Fitting a nanobody to an acidic face of a winged helix protein

How does one protein hold on to another whose surface is crowded with carboxylates? Those groups are well solvated, and a binder that covers them has to make up for the water it displaces. That was the problem on this winged helix DNA-binding domain-containing protein from Actinomycetes, where helices and loops presented acidic side chains alongside a tyrosine and an arginine. No binding was measured; every structure and effect described here came from a predictive model.

The target sequence, possibly one domain of the protein, was: MTTKSGAPDPDVLEPDEAFGTLPKLKLAAFLAGCAEAEFGTVAETCAIAGPTLSKAATALEEAGYVRIRKGHVGRRPRTWLSLTAEGRTAFDRHLAALARLTEAGRAQAENVQQ

The starting nanobody, 114 residues long, was: DVQLQESGGGLVQAGGSLRLSCAASGSILSLNVIGWWRQAPGKEREFVARIMRDGDILLADSVKGRFTISIDSAENTLALQMNRLKPEDTAVYYCFAIRGRRYWGQGTQVTVSS

Positions are numbered sequentially along each chain, not by an antibody scheme. A script chose the replacements, making each in the best design up to that point, which I will call the parent sequence.

We begin with F to L at position 96, in the binder's CDR3, where the phenylalanine only grazed the target's E62. Versus the parent sequence, this variant was predicted to bind better, and it was carried forward. The leucine made no steady target contact, and the binder's I98 and G100 lost their contacts with the target's Y65 and R93, so the contacts did not explain the gain.

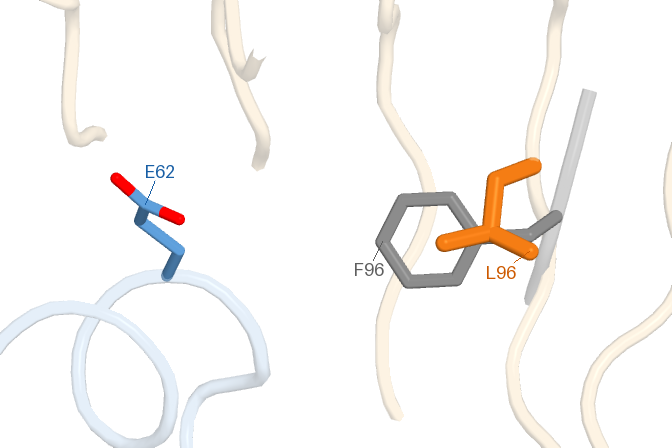
F to L at position 96 near E62, with the old side chain in gray, the new one in orange and the target in blue. These views use one predicted model apiece and draw its polar contacts as dashes; the text counts only contacts that most of the models share.

Next came N to G at position 32, in CDR1, where the asparagine by then had no steady target contact. Predicted binding was higher, and this became the parent sequence. The glycine only brushed the target's E86, but the binder's V33 now packed against A63, its I98 returned to Y65, and its R102 formed a salt bridge with E17. Removing the side chain may have let the neighboring loops settle closer.

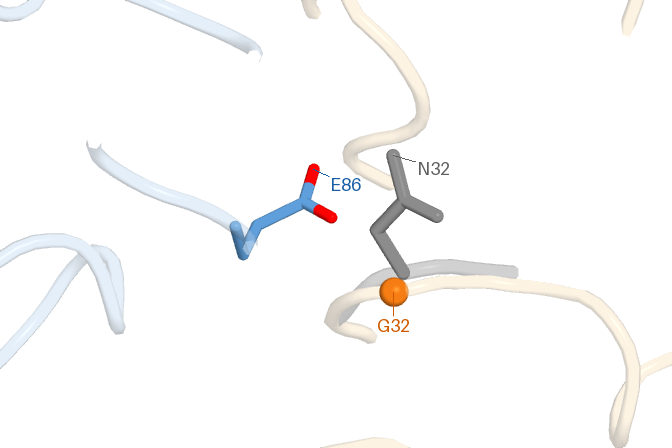
N to G at position 32, with the target's E86.

In CDR2, the binder's leucine lay against the target's E61 and E62, and a variant changed L to I at position 58. As far as modelled binding went, this was detrimental. Isoleucine touched only E61, and the binder's R102 salt bridge and W104 hydrogen bond to E17 disappeared. The two side chains are isomers, so the likely issue was shape: isoleucine branches closer to the backbone.

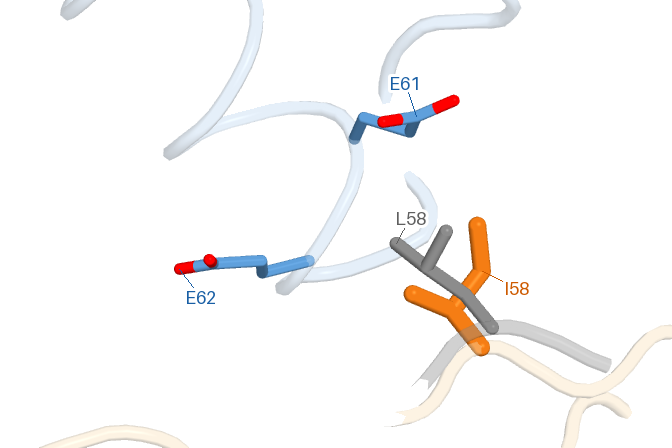
L to I at position 58, with the target's E61 and E62.

Nearby, we had R to Y at position 50, replacing an arginine that hydrogen bonded to the target's backbone at E61 and E62. With that replacement, predicted affinity fell sharply. The model could not place the binder with confidence. Those residues lie near the end of a helix, where free carbonyls suit a guanidinium group, and tyrosine presumably could not take over that role.

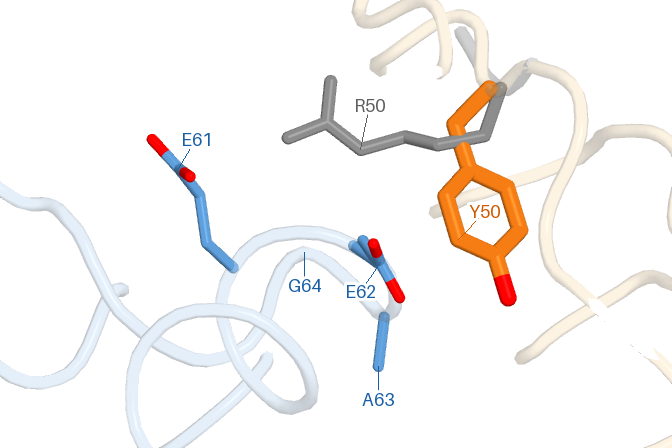
R to Y at position 50, laid onto the parent's pose, with the target's E61, E62, A63 and G64.

Then came R to K at position 101, in CDR3. This arginine packed on the target's D11, salt bridged to it and hydrogen bonded to its backbone, while sitting near the like charge of R93. The variant was predicted to bind about as well as the parent sequence, which stayed in place. Lysine kept only the packing on D11, and some contacts with E17 lapsed. Relief from the close approach to R93 may have offset those losses.

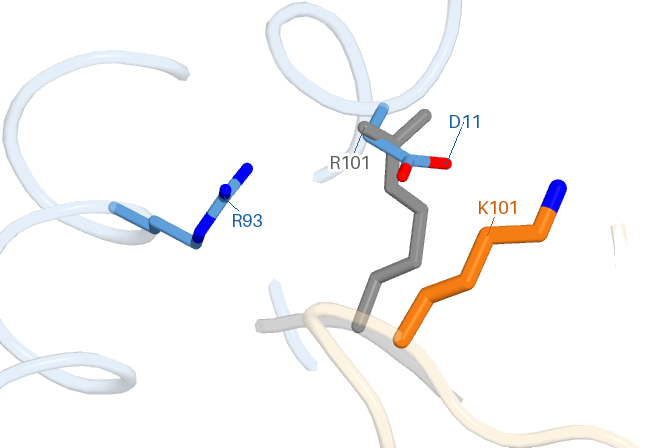
R to K at position 101, with the target's D11 and R93.

Another variant made L to Y at position 58, the leucine resting on the target's E61 and E62. Computed binding was far lower. No reliable pose emerged, and I would infer that the larger, rigid ring did not fit where leucine had.

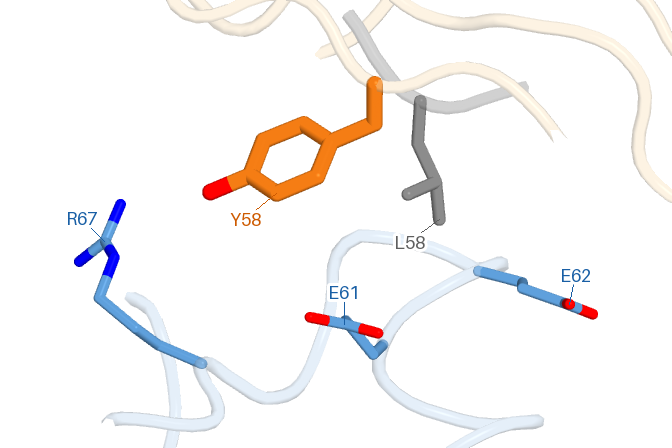
L to Y at position 58, with the target's E61, E62 and R67.

Consider G to L at position 32, where the glycine lightly touched the target's E86. For predicted binding, the replacement was detrimental. Leucine did pack on E86, but the binder's V33, I98 and W104 lost their contacts with A63, Y65 and E17. Like the original asparagine, it may have taken up room needed for a close approach.

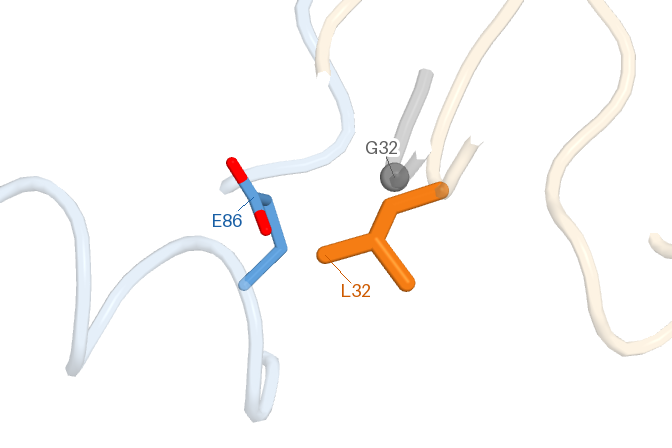
G to L at position 32, with the target's E86.

A different glycine, in slight contact with the target's R93, was changed by G to I at position 100. Here the binder's modelled affinity slipped. Isoleucine packed against R93, while the binder's R102 and W104 came away from E17. A side chain at this point probably altered the path of CDR3.

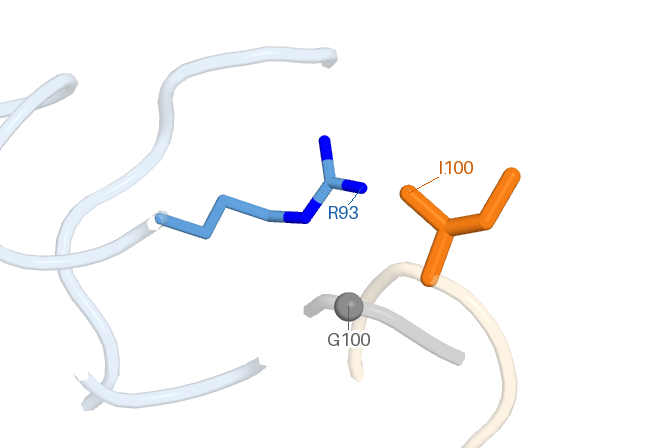
G to I at position 100, with the target's R93.

Also in CDR3 was I to L at position 98, where the isoleucine packed on the target's A63 and Y65. This variant was predicted to bind better than the parent sequence and took its place. Leucine kept Y65 and reached E86. The binder's V33 left A63, and its R102 switched its salt bridge from E17 to D16. Moving the branch outward plausibly suited the surface between Y65 and E86.

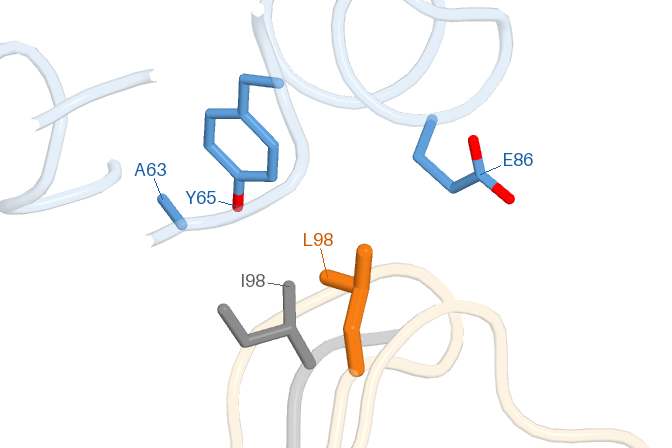
I to L at position 98, with the target's A63, Y65 and E86.

The arginine now paired with the target's D16 was the subject of R to L at position 102. Predicted binding to the target was much lower. The model found no convincing arrangement of the complex. Leucine cannot form a salt bridge, and it would probably have left this acidic loop without a compensating charge.

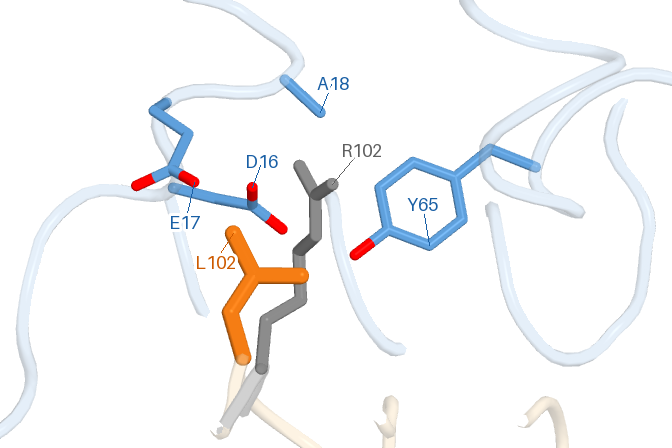
R to L at position 102, laid onto the parent's pose, with the target's D16, E17, A18 and Y65.

We then had G to N at position 100, where the glycine's backbone in the current parent sequence hydrogen bonded to the target's R93. In the model, this was detrimental to binding. Asparagine made only glancing contact with R93, and the hydrogen bond was gone. Since both a polar and a nonpolar side chain fared worse, the loop may need glycine's small size or backbone freedom.

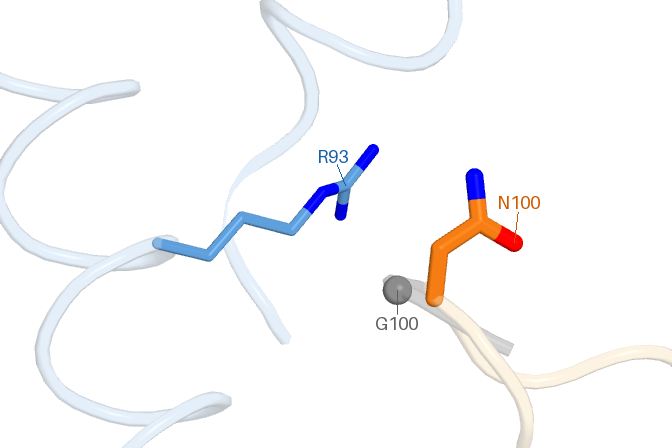
G to N at position 100, with the target's R93.

In CDR2, R to K at position 53 replaced an arginine that scarcely reached the target's E86. Predicted affinity was essentially preserved, and the parent sequence was retained. Lysine touched E86 just as lightly, as one might expect when the charge is conserved at the edge of an interface.

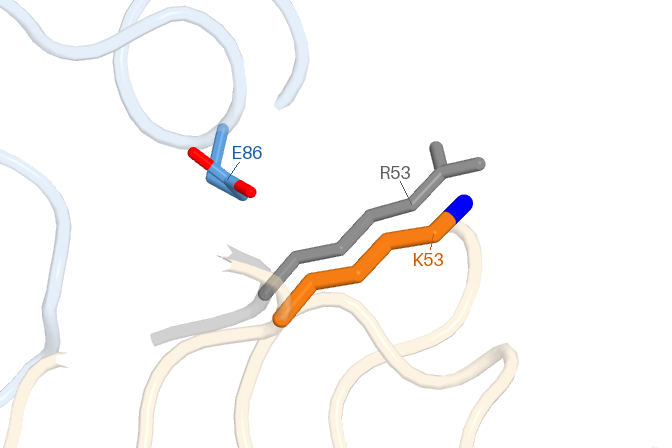
R to K at position 53, with the target's E86.

With R to T at position 50, we return to the arginine bonded to the target's backbone at E61 and E62. Compared with the parent sequence, the variant was predicted to bind far worse. It yielded no trustworthy pose. Threonine can donate a hydrogen bond, but it is uncharged and was probably too short to reach those carbonyls.

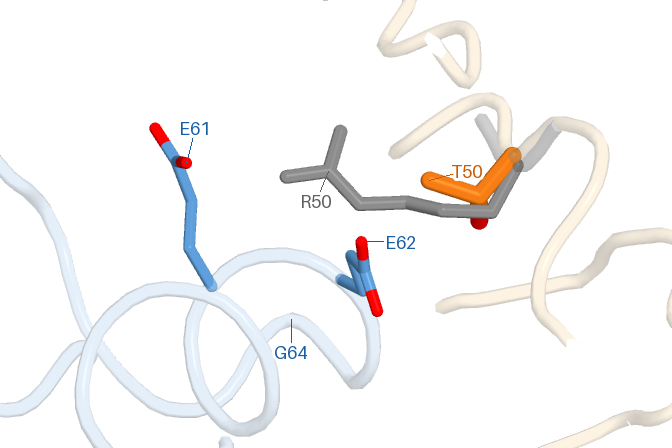
R to T at position 50, laid onto the parent's pose, with the target's E61, E62 and G64.

Next was L to H at position 58, again replacing the leucine against the target's E61 and E62. Modelled binding was much lower, with no dependable placement of the binder. Taken with isoleucine and tyrosine, this suggested that leucine's particular shape fitted the methylene stems of the glutamates, and that a flat, polar ring was a poor substitute.

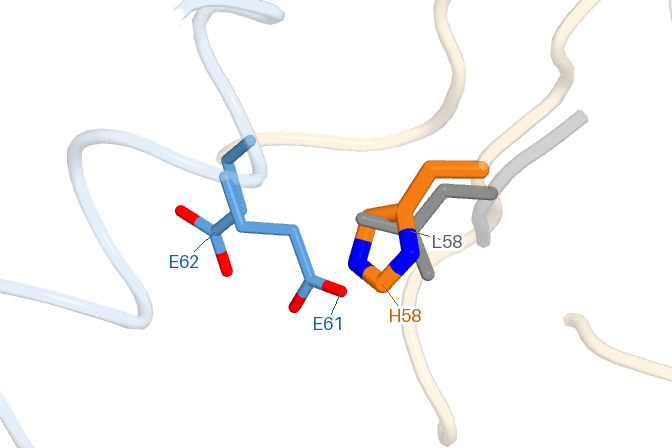
L to H at position 58, with the target's E61 and E62.

Then came L to E at position 98, where the leucine packed on the target's Y65 and E86. As far as predicted binding went, the replacement was detrimental. Glutamate stayed on Y65 but lost E86, and the binder's R102 lost its salt bridge to D16. Repulsion from E86 and a smaller nonpolar surface were the likely costs.

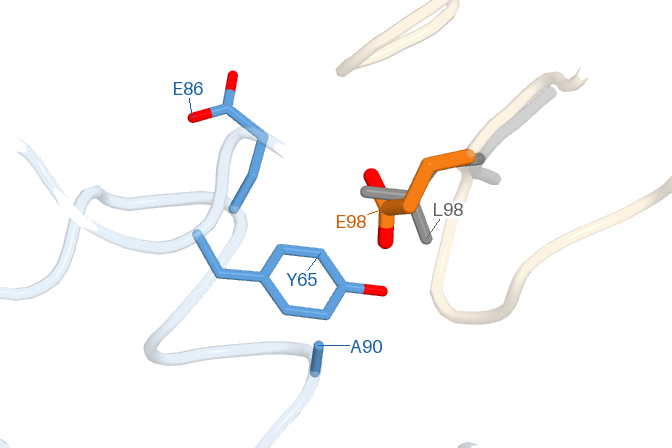
L to E at position 98, with the target's Y65, E86 and A90.

Another variant made R to S at position 101, whose arginine now only skimmed the target's E14. The binder's computed affinity dropped. Serine barely reached R93, so the direct contacts explained little. Because lysine had been tolerated in an earlier parent sequence, a positive charge here may help through longer-range attraction to the acidic surface.

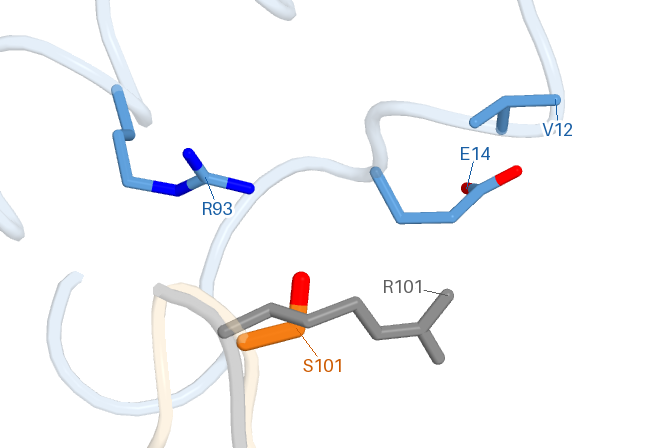
R to S at position 101, with the target's V12, E14 and R93.

R to G at position 50 removed the side chain that hydrogen bonded to the target's backbone at E61 and E62. This variant was predicted to bind far worse than the parent sequence, and its pose was left uncertain. Glycine adds no bulk, so crowding could not account for all the losses at this position. The common factor appeared to be the missing guanidinium group.

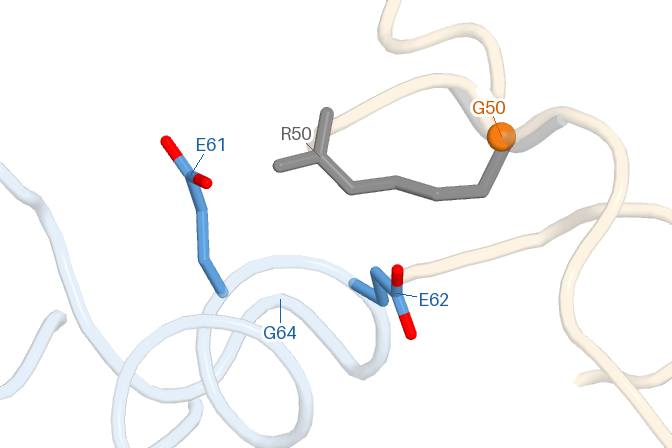
R to G at position 50, laid onto the parent's pose, with the target's E61, E62 and G64.

For L to F at position 98, the leucine again started against the target's Y65 and E86. Predicted binding was roughly steady, and leucine was kept. Phenylalanine held those contacts and extended to T89 and A90. However, the binder's R50 lost its hydrogen bond to E62, its G100 lost the one to R93, and its R101 moved close to R93's like charge. The extra packing seemed to be paid for elsewhere.

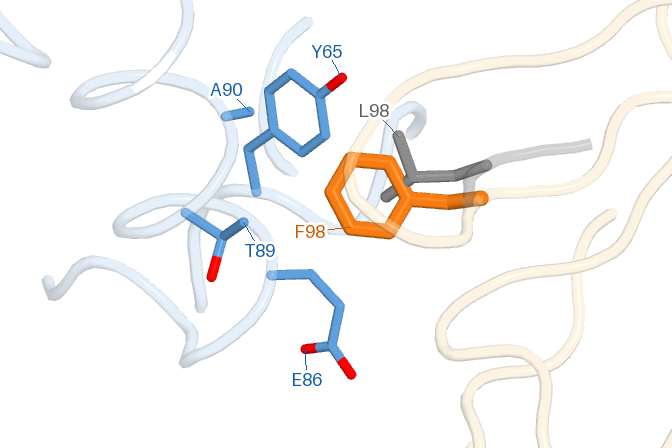
L to F at position 98, with the target's Y65, E86, T89 and A90.

The best design overall therefore carried F to L at position 96, N to G at position 32 and I to L at position 98. It was predicted to bind far better than the starting nanobody, with a confidently modelled interface.

Its sequence was: DVQLQESGGGLVQAGGSLRLSCAASGSILSLGVIGWWRQAPGKEREFVARIMRDGDILLADSVKGRFTISIDSAENTLALQMNRLKPEDTAVYYCLALRGRRYWGQGTQVTVSS

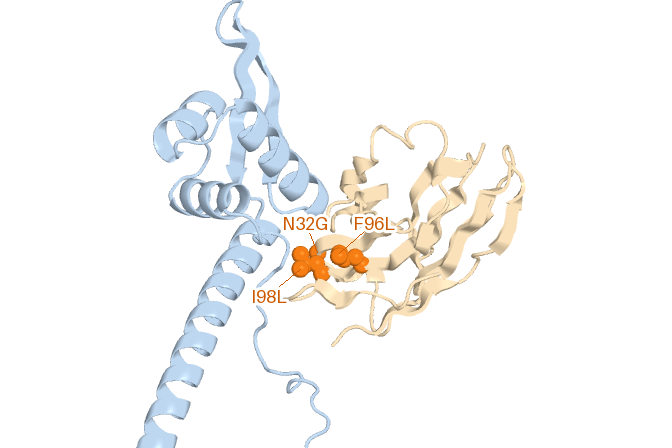
The final complex, with the target in pale blue, the binder in pale orange and side chains that differ from the start as orange spheres.

So what did this target want from a binder? The predictions favored arginine at binder position 50, reaching the backbone of the target's E61 and E62, and leucine at 58, packed on the same residues. They also favored arginine at 102, paired with the target's D16. At binder position 98, a nonpolar side chain spanning the target's Y65 and E86 did best, with leucine and phenylalanine about equal. The binder's F47 on E62, M52 on G64 and E86, and W104 hydrogen bonded to E17 completed the modelled interface, though none was varied.

Around those contacts, the predictions favored glycine at binder positions 32 and 100, leucine over phenylalanine at 96, and a positive charge at 101, while either arginine or lysine served at 53. They argued against rings or early branching at 58, an acid at 98, added bulk at either glycine, and giving up the arginines at 50 and 102.